The binder covers a mostly helical face of a bacterial DUF4351 domain-containing protein, where leucine and isoleucine side chains lie among arginines, glutamines and acidic residues. It meets this surface with its first and third helices. All structures and outcomes here are computed predictions, so experiments might show different effects on binding.

Target sequence: MPYLSTIERMAIKRGFEKGRSEGRSEGRSEGQALGQAELLARILRRRFGELPAWAERRLAQATSVQLEGWTDRVLDAATLEAVFD

Starting binder: SKKERDAVYEEAKSTTKLREKALKKSNFSKKDKKRLKKILKKMKKTLKKFKKVSKSGSPGAEEKLKKLIQELGKLMYQFDKAFKKAAKEKAAAS

In silico complex, binder last:
Amino acid sequence: MPYLSTIERMAIKRGFEKGRSEGRSEGRSEGQALGQAELLARILRRRFGELPAWAERRLAQATSVQLEGWTDRVLDAATLEAVFD
Amino acid sequence: SKKERDAVYEEAKSTTKLREKALKKSNFSKKDKKRLKKILKKMKKTLKKFKKVSKSGSPGAEEKLKKLIQELGKLMYQFDKAFKKAAKEKAAAS
Repeated sequence: MPYLSTIERMAIKRGFEKGRSEGRSEGRSEGQALGQAELLARILRRRFGELPAWAERRLAQATSVQLEGWTDRVLDAATLEAVFD
Repeated sequence: SKKERDAVYEEAKSTTKLREKALKKSNFSKKDKKRLKKILKKMKKTLKKFKKVSKSGSPGAEEKLKKLIQELGKLMYQFDKAFKKAAKEKAAAS
């Protein structure tokens, strides 16, 4: 997909594989979280500039629970690290 | 804050535009384009709601904005999954 970065492609791939293995209801929740990973990464880059490797790795490997929590903090956090706490 | 909300809106708008451009450049079937356009329409509606709620400044606005970000993520995944399937089908047909 021409509009995605490498880290976004990895996040989508992981959710697609999880969706197949976990069944429809659980897979749908994980799939929704992967769309959140792409949006969150773009927001973080706009706010904080180029992301360090640790942040990109966390976004690529995130669970749905992690992404929901980080998304809740993205509007309020003052620093990149505070988003991931 | 207004700065953080503006960043969210601008990135969501930008990535929605990129998806729309990719669809317009595609040679996908009418059926696949119609399906993908439906998802884009929902994304645009969600963006419009985000902008409206962001401007309101009401006490419940922050919770609504968080839910709208989550909805956008869901719609973006749905679009990407359908786009990948359509591209794979078109490559196989050529």

Each mutant is compared with the parent sequence, the best design up to that point. Changes always refer to binder residues.

## Mutant 1

What does Q70N, a shorter amide on helix 3, do?

Result: It ranks better and becomes the parent sequence. Binder Q70 rests against target Q36, whereas N70 touches target E68 and T71 and hydrogen-bonds to D72 and the E68 backbone. These bonds may explain the gain, although the binder also shifts position.

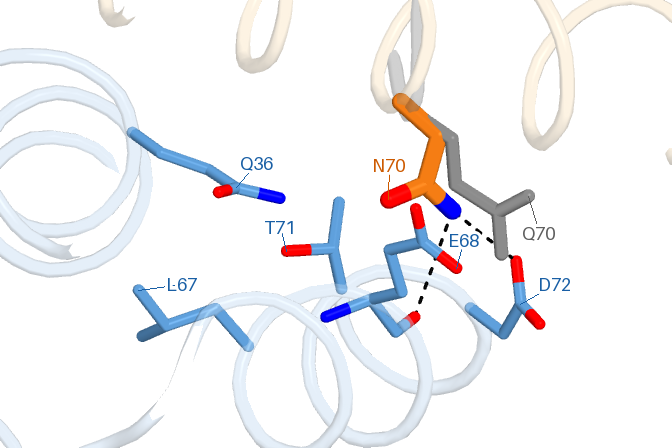
Q70N with the old binder overlaid on the new pose: old side chain gray, new one orange, and target Q36, E68, T71 and D72 blue. The close-ups each come from a single predicted structure, whose polar contacts are dashed; the text counts only contacts that most of the models share.

## Mutant 2

How does E62K/N70L, both on helix 3, fare?

Result: This pair ranks far better and is carried forward. Binder E62 sits near the like-charged target D76, while K62 forms salt bridges with target D72 and D76 and touches L75. Binder L70 gives up the asparagine's hydrogen bonds but lies against target Q36, E68 and T71, its backbone bonding to Q36. The binder shifts again. Charge pairing and packing may both help, but neither change is tested alone.

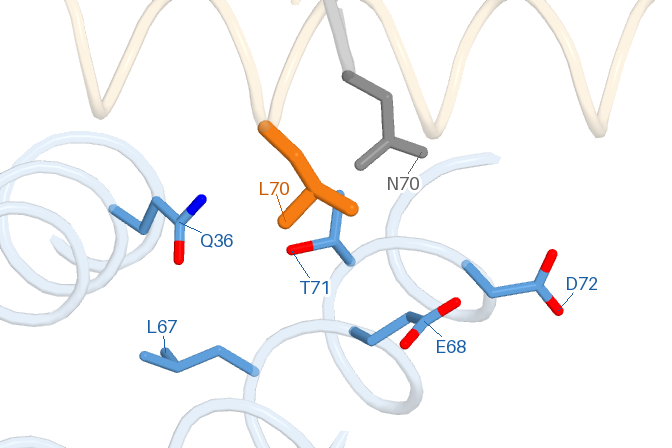
N70L beside target Q36, E68 and T71.

## Mutant 3

What follows from F50K/Y77R, two positive charges on helices 2 and 3?

Result: Predicted binding is far worse. Binder position 50 loses its faint contact with target L75. Position 77 leaves target G31 and hydrogen-bonds to target S64 as the binder moves. Losing either aromatic ring may disturb packing.

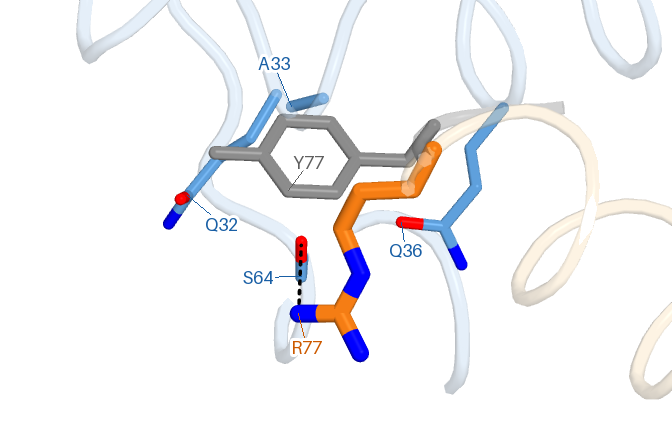
Y77R near target Q32 and S64, with the old binder overlaid on the new pose.

## Mutant 4

Does removing two helix 1 charges with E4A/R19L matter?

Result: The mutant ranks about the same, and the parent sequence stays. Salt bridges to target R47 and E38 disappear, while contacts with target L75 and Y3 persist. Those two bridges appear dispensable here.

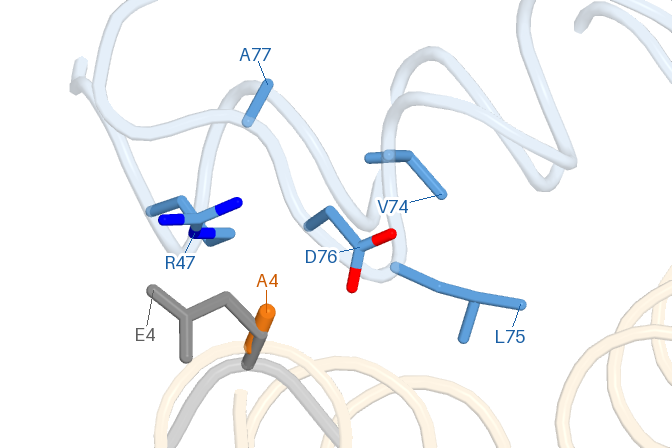
E4A beside target R47, L75 and D76.

## Mutant 5

What about E11S/K66R, on helices 1 and 3?

Result: It ranks worse. Binder S11 keeps contact with target I43 but lacks the glutamate's salt bridges to target R42 and R46. Binder R66 still touches target D72 but loses the lysine's bridge to target E68. Either loss could be responsible.

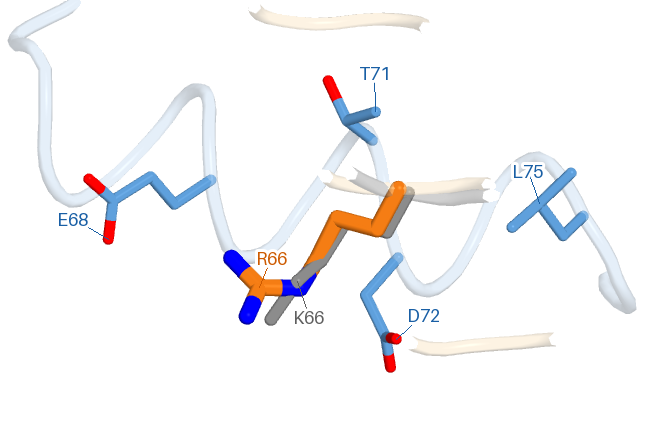
K66R beside target E68, T71 and D72.

## Mutant 6

How do the larger side chains of L18F/G73L, on helices 1 and 3, fare?

Result: They rank far worse, and the binder cannot be placed reliably. In the parent sequence, L18 grazes target Y3 and R42, and G73 grazes target Q32, G35, Q36 and L39. A leucine may not fit where glycine lets helices approach closely, though L18F could also contribute.

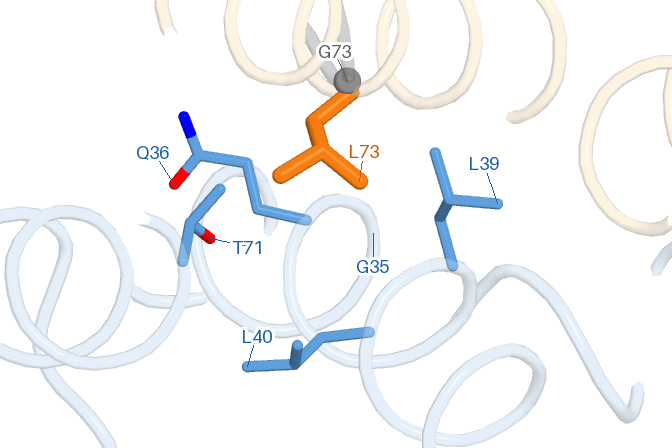
G73L beside target G35, Q36 and L39.

## Mutant 7

What happens with A12N on helix 1?

Result: This mutant is predicted to bind far worse. The alanine just brushes target L39, whereas asparagine presses against it, and binder E11 loses contact with target I43. A larger, polar side chain probably suits this hydrophobic spot poorly.

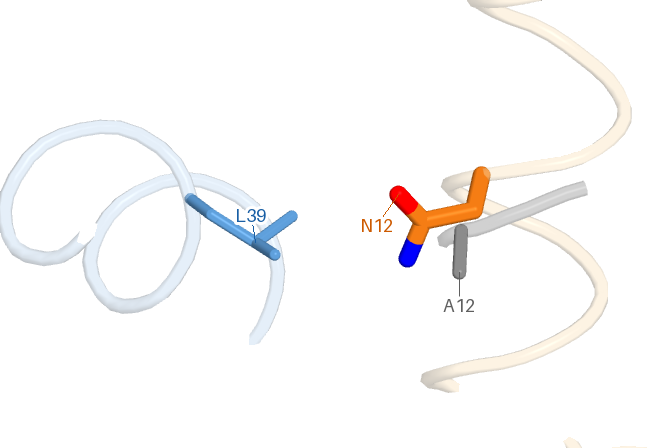
A12N beside target L39.

## Mutant 8

Where does E11K/L70T, on helices 1 and 3, rank?

Result: It ranks far worse, with no dependable model of the complex. Lysine would put a positive charge beside target R42 and R46, and threonine would offer less packing against target Q36, E68 and T71. Both explanations are inferred from the parent's contacts.

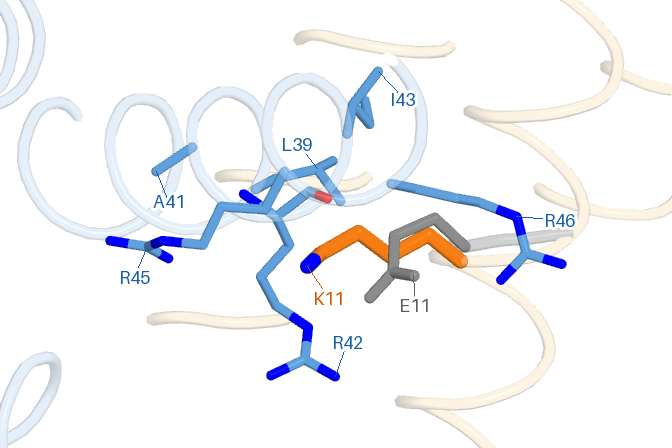
E11K overlaid on the parent's pose, near target R42, I43 and R46.

## Mutant 9

What does trimming a helix 3 side chain with F83A do?

Result: The ranking is essentially unchanged, and F83 stays. The ring lies against target M1, P2 and Y3, while alanine makes no lasting contact. This patch seems to contribute little.

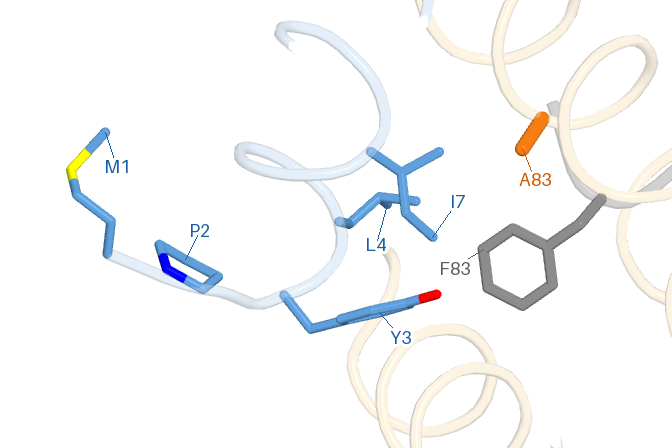
F83A beside target M1, P2 and Y3.

## Mutant 10

How does V8T/L70P, on helices 1 and 3, compare?

Result: It ranks far worse. Binder T8 keeps the valine's contact with target I43, but P70 loses target E68 and T71 and hardly reaches Q36. Proline may distort helix 3, although a polar threonine against isoleucine could also cost something.

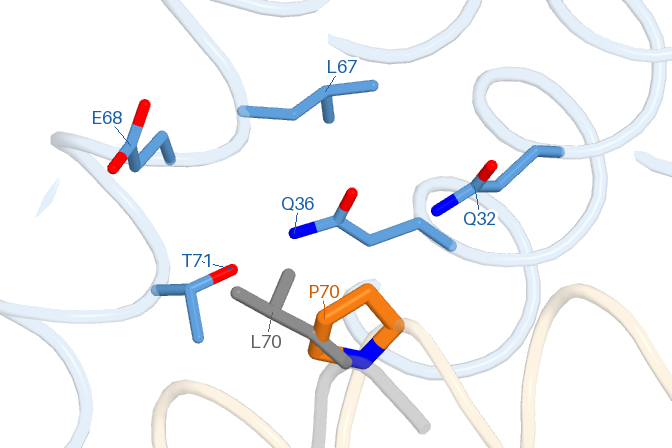
L70P beside target Q36, E68 and T71.

## Mutant 11

What comes of E11Y/R19W, two aromatic rings on helix 1?

Result: Predicted binding is far worse, and no trustworthy placement emerges. Neither ring can reproduce the parent's salt bridges, from binder E11 to target R42 and R46 and from binder R19 to target E38. The added bulk may also interfere.

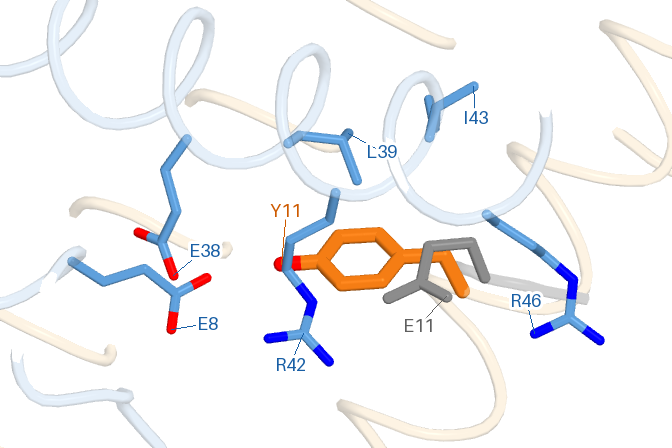
E11Y overlaid on the parent's pose, near target R42, I43 and R46.

## Mutant 12

What comes of L18E/Q78D, two acids on helices 1 and 3?

Result: The pair ranks better and becomes the parent sequence. The old side chains scarcely reach the target. Now binder E18 forms a salt bridge with target R42, while binder D78 forms one with target R28 and hydrogen-bonds to Q32. Together these plausibly outweigh the lost bridge between binder R19 and target E38.

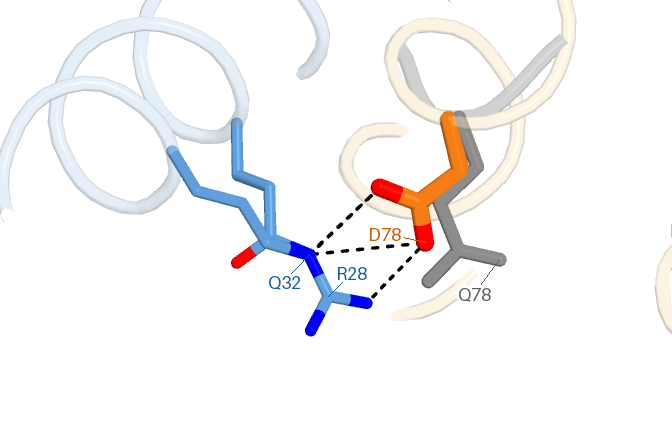
Q78D beside target R28 and Q32.

## Mutant 13

Does M76L on helix 3 alter the ranking?

Result: It stays about level, so M76 remains. Methionine touches target E38 and L39, and leucine keeps only L39. Either hydrophobic side chain seems adequate.

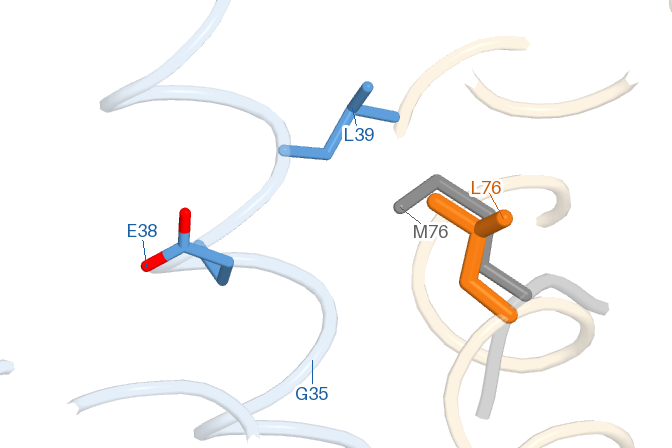
M76L beside target E38 and L39.

## Mutant 14

What does the charge reversal K85E on helix 3 do?

Result: Predicted binding is much the same, and the change is not kept. Neither side chain contacts the target consistently, which probably explains why.

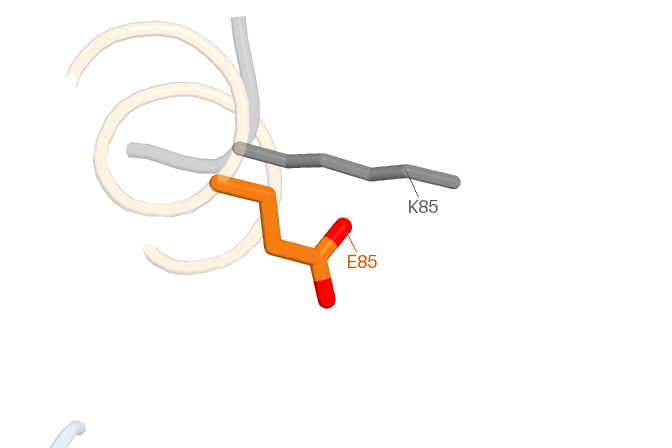
K85E, with no target residue near enough to draw.

## Mutant 15

How does F83Y, adding a hydroxyl on helix 3, fare?

Result: It ranks alongside the parent sequence and is not adopted. Both rings touch target M1, and the hydroxyl finds no new partner.

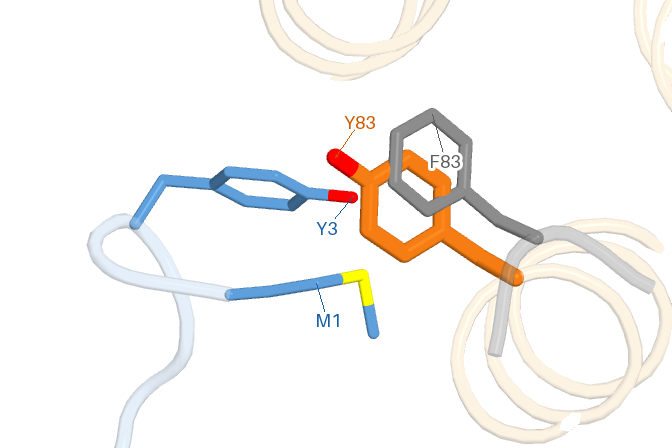
F83Y beside target M1 and Y3.

## Mutant 16

What happens with F50L on helix 2?

Result: The ranking hardly moves, and F50 stays. Leucine loses the ring's marginal contact with target L75, suggesting that this contact matters little.

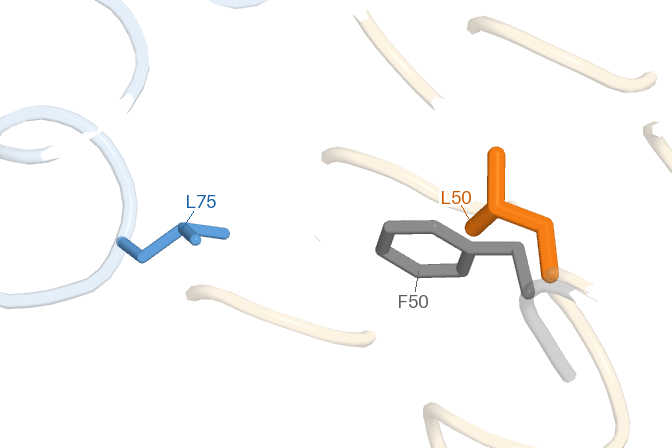
F50L near target L75.

## Mutant 17

Where does E20K/F50Y, on helices 1 and 2, rank?

Result: It roughly ties with the parent sequence, which stays. Binder position 20 has no lasting target contact with either charge, and binder Y50 grazes target L75 much as phenylalanine does.

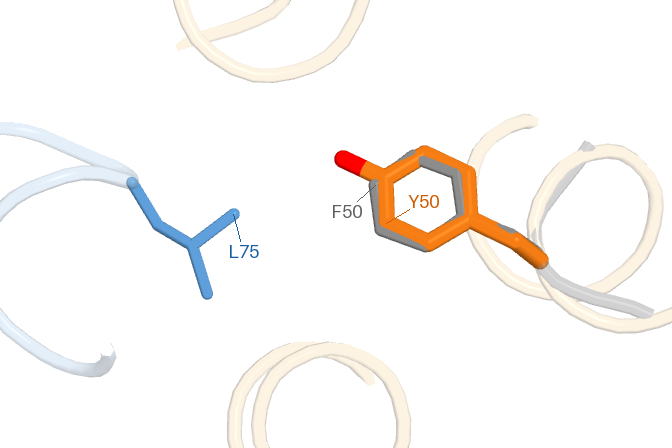
F50Y near target L75.

## Mutant 18

What does K84R on helix 3 do?

Result: It ranks about the same and is not kept. The lysine's salt bridge to target E8 gives way to glancing contacts with target L4 and E8, so that bridge appears unimportant.

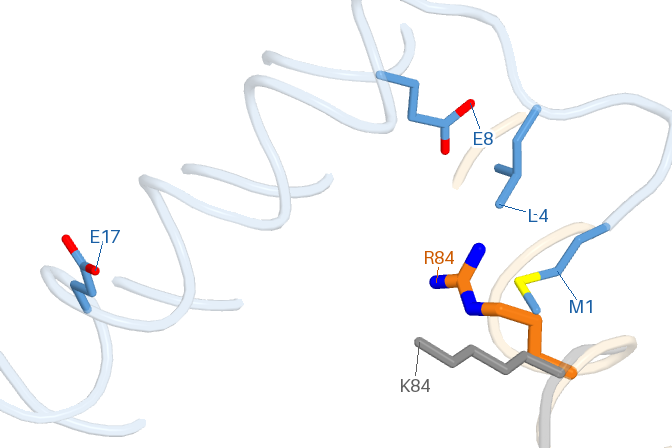
K84R beside target L4 and E8.

## Mutant 19

How does E11L/D78W, on helices 1 and 3, compare?

Result: It is predicted to bind worse. Binder L11 still touches target R42 and I43, and binder W78 lies against target R28 and Q32, but these positions lose their salt bridges to target R42, R46 and R28. Packing apparently does not make up for charge pairing.

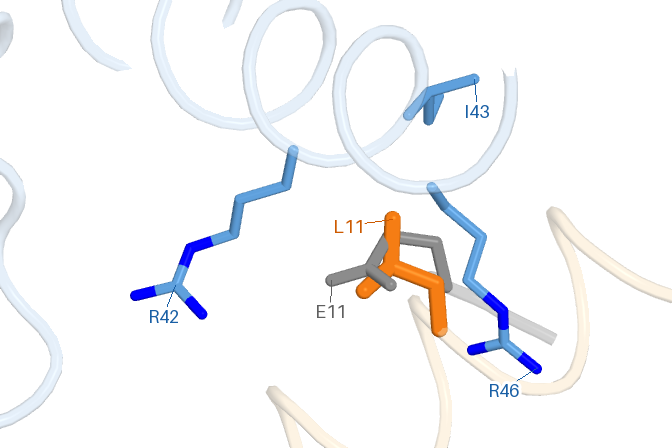
E11L beside target R42, I43 and R46.

## The resulting design

The best design carries L18E/E62K/Q70L/Q78D. It ranks far better than the start, and its interface is predicted with confidence.

Final binder: SKKERDAVYEEAKSTTKEREKALKKSNFSKKDKKRLKKILKKMKKTLKKFKKVSKSGSPGAKEKLKKLILELGKLMYDFDKAFKKAAKEKAAAS

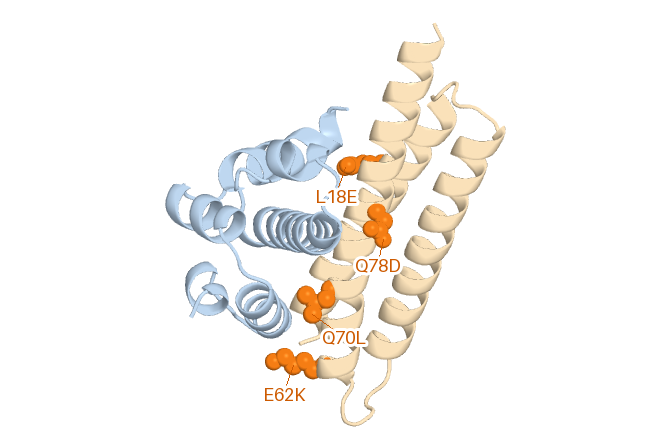
The whole final complex, with the target pale blue, the binder pale orange and side chains that differ from the start as orange spheres.

## What this target wants

The predictions favor a hydrophobic center flanked by matched charges. Binder V8, L65, I69, L72 and M76 cover target L39, I43 and L75, while binder L70 lies against target Q36, E68 and T71. Acids at binder positions 11, 18 and 78 meet target R42, R46 and R28, and lysines at binder positions 62 and 66 meet target E68, D72 and D76. These charge preferences come from paired changes, so their individual weights are uncertain.

The predictions also favor keeping binder position 12 small and nonpolar, and probably keeping glycine at 73. Every mutant that replaces binder E11 or L70 ranks worse or far worse, though always with a second change, and F50K/Y77R is another pair to avoid. Binder positions 4, 20, 76, 83, 84 and 85 tolerate the changes tried, and position 50 accepts leucine or tyrosine.